Student: The site on this UPF0033 domain-containing protein from Asaia includes the chain's very first residue, a methionine, along with strands carrying several acidic side chains.

The target sequence is: MSVQIIDITDKTCPMTTVYVRLALDRSQIGQDLVVLLRGEETRRNVLTLLETLGQKAEWEVAENPVESDYRIALCKS

The starting antibody Fv is: VH: QITLKESGPTLVKPTQTLTLTCTFSGFDLSKSPWRASWIRQPPGKALEWLASIAYNDKKYYNPSLKSRLTVTKDTSKNQVVLTMTNMDPVDTATYYCARLFLTIIRYWGQGTLVTVSS VL: DIQMTQSPSSLSTSVGDRVTITCRASQDIDNYLAWYQQKPGKAPKLLIYDATILRSGVASRFSGSGSGTDFTFTISSLQPEDVATYFCQQYDEYPYTFGQGTKLEIK

Computed backbone of the complex, before any changes:
Amino acid sequence: MSVQIIDITDKTCPMTTVYVRLALDRSQIGQDLVVLLRGEETRRNVLTLLETLGQKAEWEVAENPVESDYRIALCKS
Amino acid sequence: QITLKESGPTLVKPTQTLTLTCTFSGFDLSKSPWRASWIRQPPGKALEWLASIAYNDKKYYNPSLKSRLTVTKDTSKNQVVLTMTNMDPVDTATYYCARLFLTIIRYWGQGTLVTVSS
Amino acid sequence: DIQMTQSPSSLSTSVGDRVTITCRASQDIDNYLAWYQQKPGKAPKLLIYDATILRSGVASRFSGSGSGTDFTFTISSLQPEDVATYFCQQYDEYPYTFGQGTKLEIK
Repeated sequence: MSVQIIDITDKTCPMTTVYVRLALDRSQIGQDLVVLLRGEETRRNVLTLLETLGQKAEWEVAENPVESDYRIALCKS
Repeated sequence: QITLKESGPTLVKPTQTLTLTCTFSGFDLSKSPWRASWIRQPPGKALEWLASIAYNDKKYYNPSLKSRLTVTKDTSKNQVVLTMTNMDPVDTATYYCARLFLTIIRYWGQGTLVTVSS
Repeated sequence: DIQMTQSPSSLSTSVGDRVTITCRASQDIDNYLAWYQQKPGKAPKLLIYDATILRSGVASRFSGSGSGTDFTFTISSLQPEDVATYFCQQYDEYPYTFGQGTKLEIK
């Protein structure tokens, strides 16, 4: 099963959460998603958005810092 | 530090049902999203993925074994449980539980050898 | 099911040598490939995921390359502690499948 990548590493507030919301709305229930992002504030904002939308997610520090600072993973419910 | 430990019988007879439990430490299955898998390795052979379960109770099974496998969770005990019916000597293997981030296995349990013989 | 074929099945070489192990997928799996190290009696240890990304804490002598169907795992300078069996794994689609392994020994 493929993972849908939502790359917001080149976005700034408020476009970070706007872009995540749009991508999430277009995905199907049961889709595995990963959000690639930069900055602790953006991580917190995206996690808050997902919680508000009833989406449980986990996060980690990215092991490839060239690509992102953080990865947020969820299965759309 | 996250650790996983498999527990259950080490010897079962053919046709019996195997029940294995994976207990998590350093991570609370009731508070955060997670995904876990069961993988086995027959002696000297390749690893074989058996089943996965996620925090939202989404489950996936290896199609070749689907009729024999059930994976469940018990978050109050911090456990994931595998049941495999109709065991046969060819099912002799080391059984591992694993925790994933998304689809990538990040942590493995130490494994438990299950021998199926009369 | 996606078949993962590793080559060679075993390899014996000297400390300091460069080691190359290949893995071929029966269909395009993009970069959804991991490499594991497994020592006798131990669980596998993830070294590399997404074909090229070295897991934190893994020695820099390990590397991975490739995409699509052909993947390569490299140890730049073999160390005594690298004696193990190495596996590839695809996670592009269910069922997730593993290569048969490459047993690495020191002469």

How do they meet?

Tutor: Every structure and binding change here is a computed prediction, not an observation. Numbering is sequential along each chain. VH Arg35, Arg99 and Arg106 form salt bridges with target Asp32, Glu58 and Glu60, respectively. VH Phe101 lies against the strands, and VL meets target loop residue Glu63.

Student: What does VH S32T do?

Tutor: VH Ser32, in CDR-H1, has no lasting contact with the target. Predicted binding is essentially unchanged. Threonine makes no steady contact either, so its extra methyl probably has nothing to act on. The start remains the parent sequence, the one each new candidate is built on and compared with.

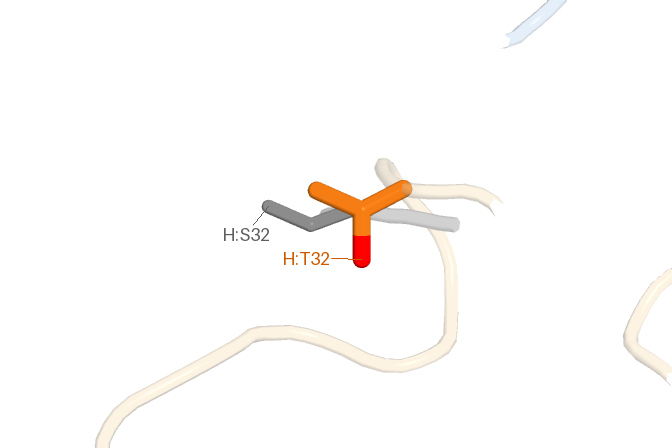
VH S32T, with the old side chain gray and the new one orange; target residues, blue in close-ups, are too distant to appear here. In every panel, a dashed line is a polar contact in that particular model; a bond that most other predictions lack is treated as absent in the text.

Student: What about VH K58N, R99N and I104D together?

Tutor: VH Lys58 in CDR-H2 grazes target Gly30. In CDR-H3, Arg99 pairs with target Glu58, while Ile104 has no steady partner. This candidate is predicted to impair binding severely and is dropped. No reliable bound structure emerges. Removing a salt bridge and making the binder more negative beside an acidic surface could explain it, but no single mutation can be blamed.

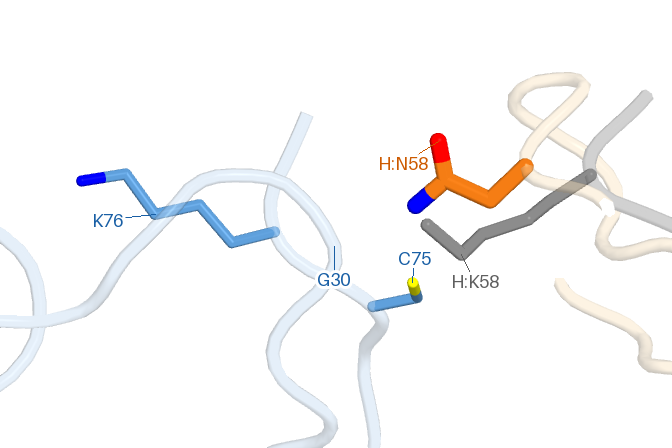
VH K58N with target Gly30, Cys75 and Lys76.

Student: And VH Y55Q?

Tutor: VH Tyr55, in CDR-H2, rests against target Lys56. Glutamine is predicted to impair binding, so tyrosine stays. The new contacts are uncertain, but a flexible amide may be a poor substitute for a flat ring along lysine's hydrocarbon stem.

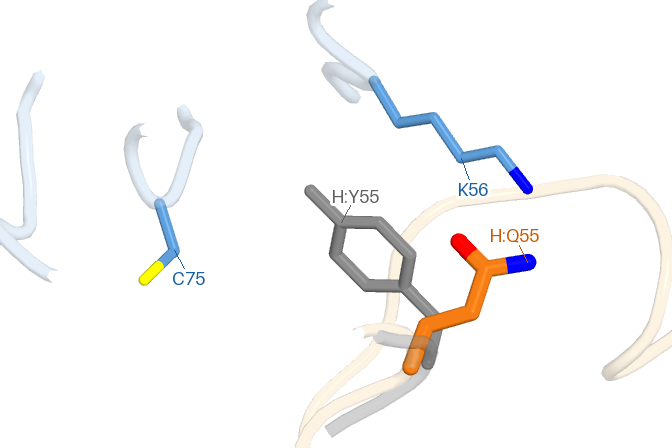
VH Y55Q with target Lys56 and Cys75.

Student: How does VH L100P fare?

Tutor: VH Leu100, in CDR-H3, only brushes target Glu58. The mutation is predicted to impair binding greatly and is not kept. The complex cannot be modelled with confidence. Proline restricts the backbone and removes its amide hydrogen, which may distort the loop between the contacting residues VH Arg99 and Phe101.

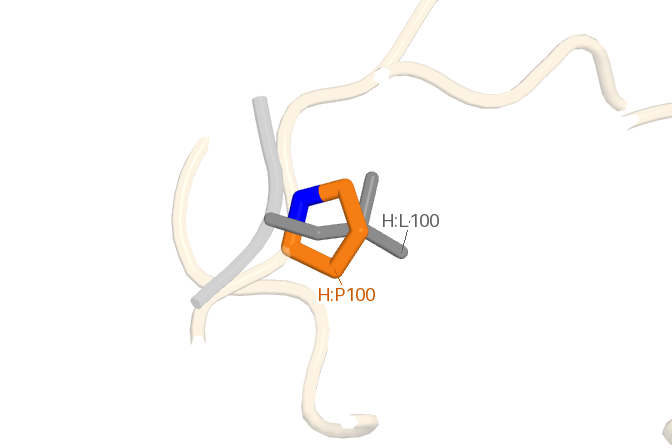
VH L100P, with no target residue near enough to draw.

Student: Suppose VH takes S30E, Y55F and F101W.

Tutor: VH Ser30 in CDR-H1 has no stable contact, Tyr55 leans on target Lys56, and Phe101 covers target Glu58, Trp59, Glu60, Arg71 and Ala73. The combination is predicted to improve binding and becomes the parent sequence.

VH Glu30 makes a backbone hydrogen bond to target Lys56, and VH Phe55 touches both Lys56 and Cys75. VH Trp101 trades target Trp59 for Val34 and hydrogen-bonds to Glu58. Target Met1 gains contacts with VH Thr103, VL Tyr32 and VL Asp92, although the bridge from VH Arg106 to target Glu63 is among the contacts lost. The larger indole may cover the strands better, but this candidate cannot apportion the credit.

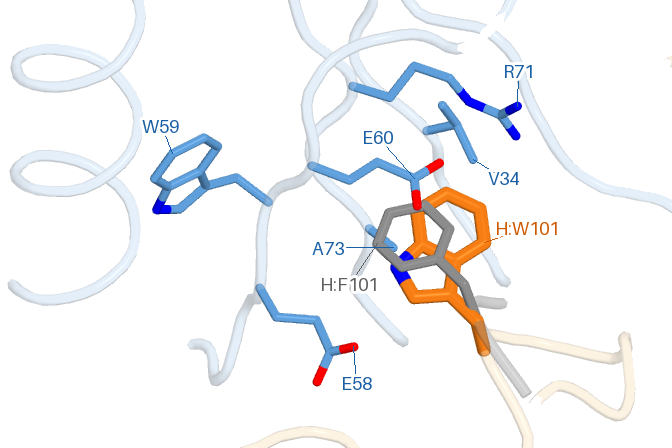
VH F101W with target Val34, Glu58, Trp59, Glu60, Arg71 and Ala73.

Student: What happens with VH R106K?

Tutor: VH Arg106, in CDR-H3, bridges to target Glu60 while sitting near the positive target Arg71. Lysine is predicted to improve binding and joins the parent sequence. Both the bridge and the nearby like charge remain. Elsewhere, VL Tyr32 gains a hydrogen bond to the backbone of target Val3, and VH Trp101 loses its bond to Glu58. The smaller charged tip may fit more easily beside Arg71, though the contacts do not settle this.

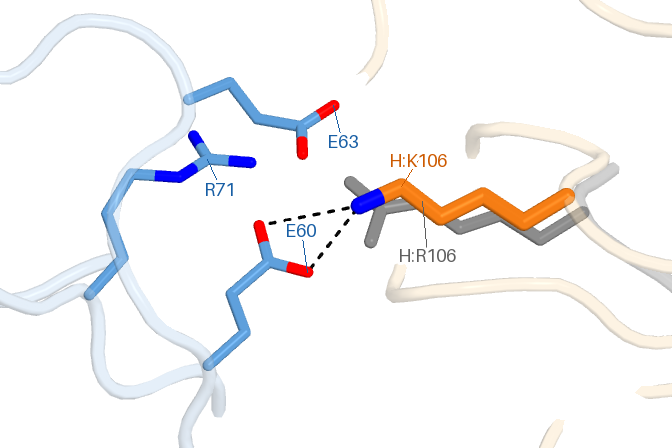
VH R106K with target Glu60, Glu63 and Arg71.

Student: And VH L102E?

Tutor: This CDR-H3 leucine sits against target Asp32 and Ala73. Replacing it is predicted to impair binding, so it stays. Glutamate touches target Val34 and Ala73 and hydrogen-bonds to the Leu74 backbone, but brings a negative charge close to Asp32. The bond from VL Tyr32 to target Val3 also disappears. Repulsion and the cost of stripping water from a carboxylate probably outweigh the new bond.

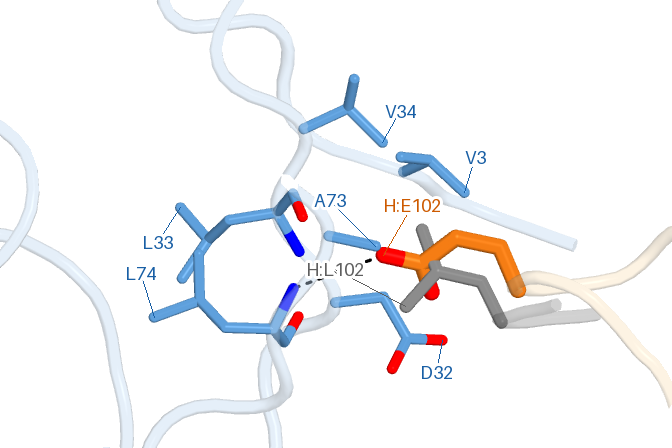
VH L102E with target Val3, Asp32, Leu33, Val34, Ala73 and Leu74.

Student: What does VH W101F do by itself?

Tutor: VH Trp101 spans target Val34, Glu58, Glu60, Arg71 and Ala73. Returning to phenylalanine is predicted to impair binding sharply, and tryptophan is retained. The smaller ring regains target Trp59 but loses Val34 and Arg71, while VL Ser56 loses a backbone hydrogen bond to target Glu63. This isolates tryptophan's value in this parent sequence. Its broader surface is the likely reason, since its hydrogen bond to Glu58 is already absent.

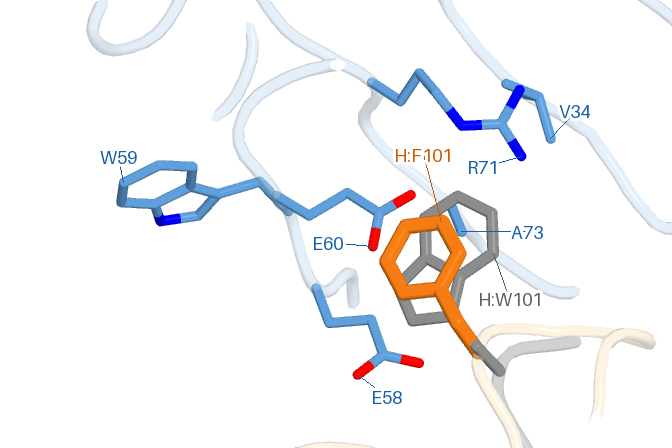
VH W101F with target Val34, Glu58, Trp59, Glu60, Arg71 and Ala73.

Student: How about VH W101H and T103Y with VL Y94I?

Tutor: VH Trp101 covers that same patch, while VH Thr103 in CDR-H3 and VL Tyr94 in CDR-L3 touch target Met1. Together the mutations are predicted to impair binding heavily and are discarded. There is no dependable pose to inspect. A smaller, more polar ring at VH 101 may contribute, as may the reshaped surface around Met1.

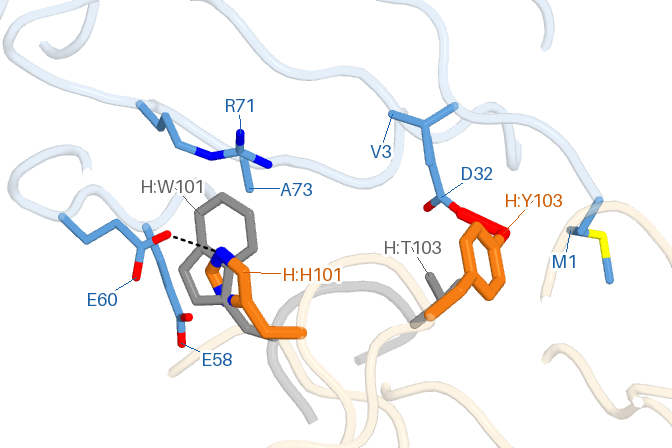
VH W101H and T103Y with target Met1, Val3, Asp32, Glu58, Glu60, Arg71 and Ala73.

Student: And VH W101N with VL I53R and L54Y?

Tutor: Besides the tryptophan on the strands, this changes CDR-L2, where Ile53 rests on target Glu63 and Leu54 skims it. The set is predicted to impair binding strongly, so the parent sequence stands. Its placement on the target is uncertain. Losing the indole is a plausible cause, but the VL mutations are not tested separately.

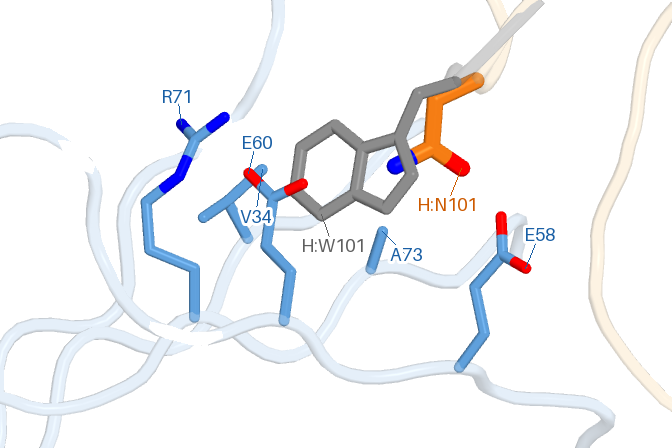
VH W101N, overlaid on the parent sequence's pose, with target Val34, Glu58, Glu60, Arg71 and Ala73.

Student: What about VL R55K?

Tutor: VL Arg55, in CDR-L2, makes only glancing contact with target Glu63. Binding is predicted to stay about level, and arginine remains. Lysine keeps the charge and the marginal contact, which may be why little changes, even though VL Tyr49 loses its hydrogen bond to Glu63.

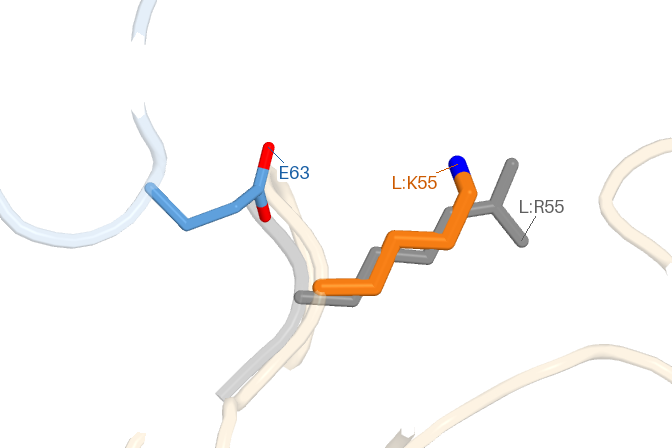
VL R55K with target Glu63.

Student: What comes of VH K31V with VL Y91V and Y96L?

Tutor: VH Lys31 in CDR-H1 grazes target Lys56. In CDR-L3, Tyr91 just reaches target Met1 and Tyr96 presses against it. This candidate is predicted to impair binding and is set aside. Both valines keep faint contacts, but VL Leu96 hardly reaches Met1. VH Leu102 gains target Val3, and VL Ser56 loses its backbone bond to target Glu63. Thinner aromatic cover for the methionine is a reasonable explanation, though no mutation is isolated.

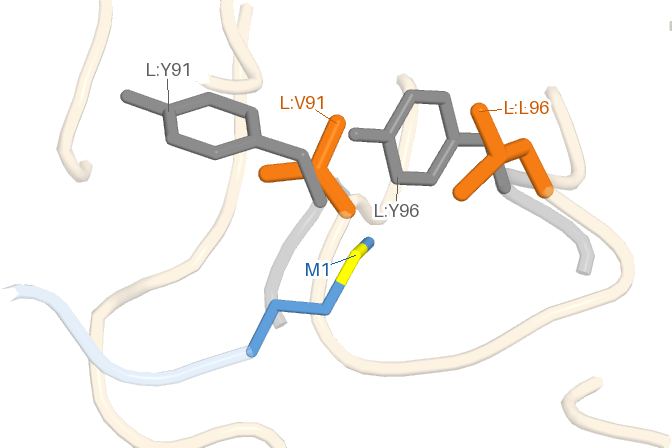
VL Y91V and Y96L with target Met1.

Student: And VL Y94F?

Tutor: VL Tyr94 lies against target Met1. The prediction shows no appreciable change in binding, so the parent sequence keeps tyrosine. Phenylalanine preserves the contact, suggesting that the hydroxyl adds little.

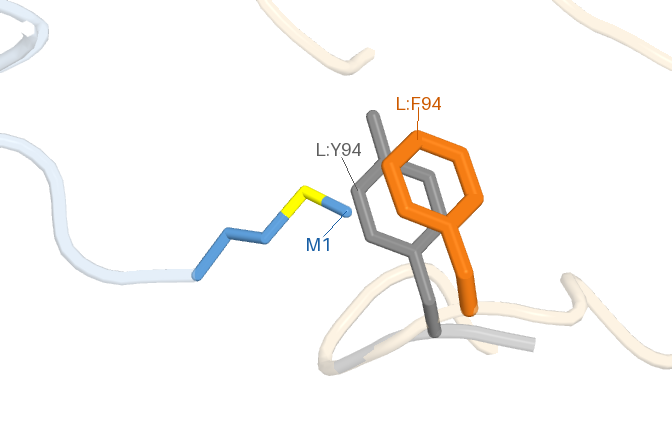
VL Y94F with target Met1.

Student: What does VH L29V do?

Tutor: VH Leu29, in CDR-H1, has no persistent target contact. Valine is predicted to improve binding and enters the parent sequence. It has no such contact either, but nearby VH Lys31 gains a backbone-to-backbone hydrogen bond with target Ala57. The shorter, branched side chain may act indirectly by letting the loop settle differently.

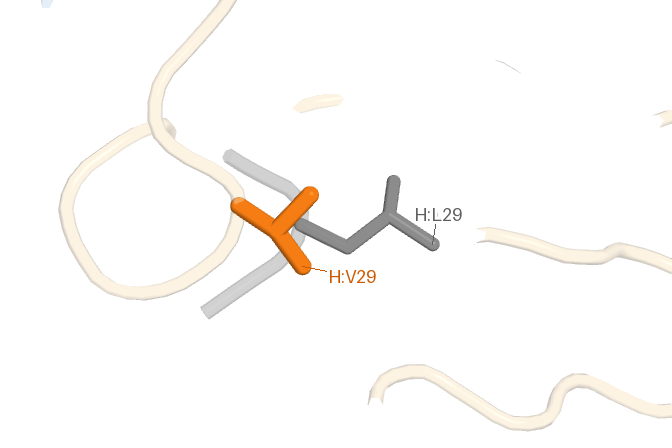
VH L29V, with no target residue near enough to draw.

Student: How do VL Y32F, S56T and D92N fare?

Tutor: VL Tyr32 in CDR-L1 touches target Met1, Ser56 in CDR-L2 touches target Glu63, and Asp92 in CDR-L3 hydrogen-bonds to the Met1 backbone. Predicted binding is much the same, and the mutations are not adopted. VL Thr56 adds hydrogen bonding to Glu63, but VL Phe32 loosens from Met1, VL Asn92 keeps only the backbone-to-backbone bond, and VL Tyr49 loses a bond to target Arg71. Gains and losses may cancel.

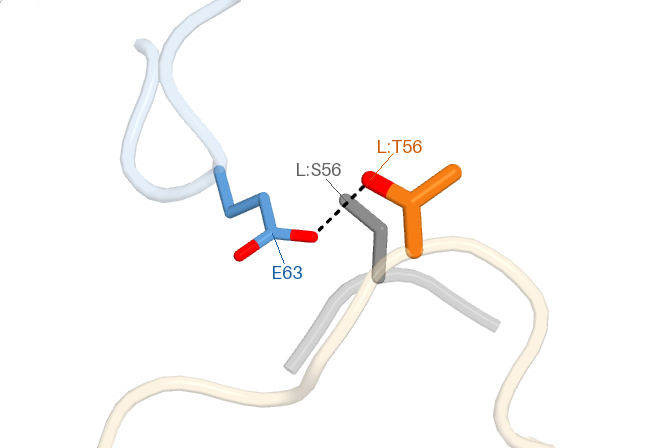
VL S56T with target Glu63.

Student: Which design is best overall?

Tutor: The one carrying VH L29V, S30E, Y55F, F101W and R106K, which together are predicted to improve binding greatly over the start.

Its sequence is: VH: QITLKESGPTLVKPTQTLTLTCTFSGFDVEKSPWRASWIRQPPGKALEWLASIAFNDKKYYNPSLKSRLTVTKDTSKNQVVLTMTNMDPVDTATYYCARLWLTIIKYWGQGTLVTVSS VL: DIQMTQSPSSLSTSVGDRVTITCRASQDIDNYLAWYQQKPGKAPKLLIYDATILRSGVASRFSGSGSGTDFTFTISSLQPEDVATYFCQQYDEYPYTFGQGTKLEIK

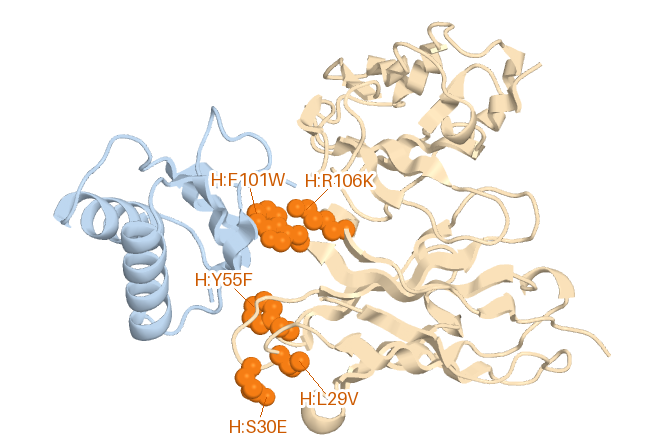
The final complex, with the target pale blue, the binder pale orange and side chains that differ from the start as orange spheres.

Student: So what does this target want from a binder?

Tutor: The predictions favor tryptophan at VH 101, lying across target Glu58, Glu60, Arg71 and Ala73. Around it, they favor positive partners for the target's acids: VH Arg35 for Asp32, Arg99 for Glu58, Lys31 for Glu51, and lysine over arginine at VH 106 for Glu60 and Glu63. They also favor an aromatic ring at VH 55 against target Lys56, valine at VH 29, and probably rings at VL 32, 94 and 96 around target Met1. They argue against smaller side chains at VH 101, glutamate at VH 102 beside target Asp32, glutamine at VH 55, and proline at VH 100.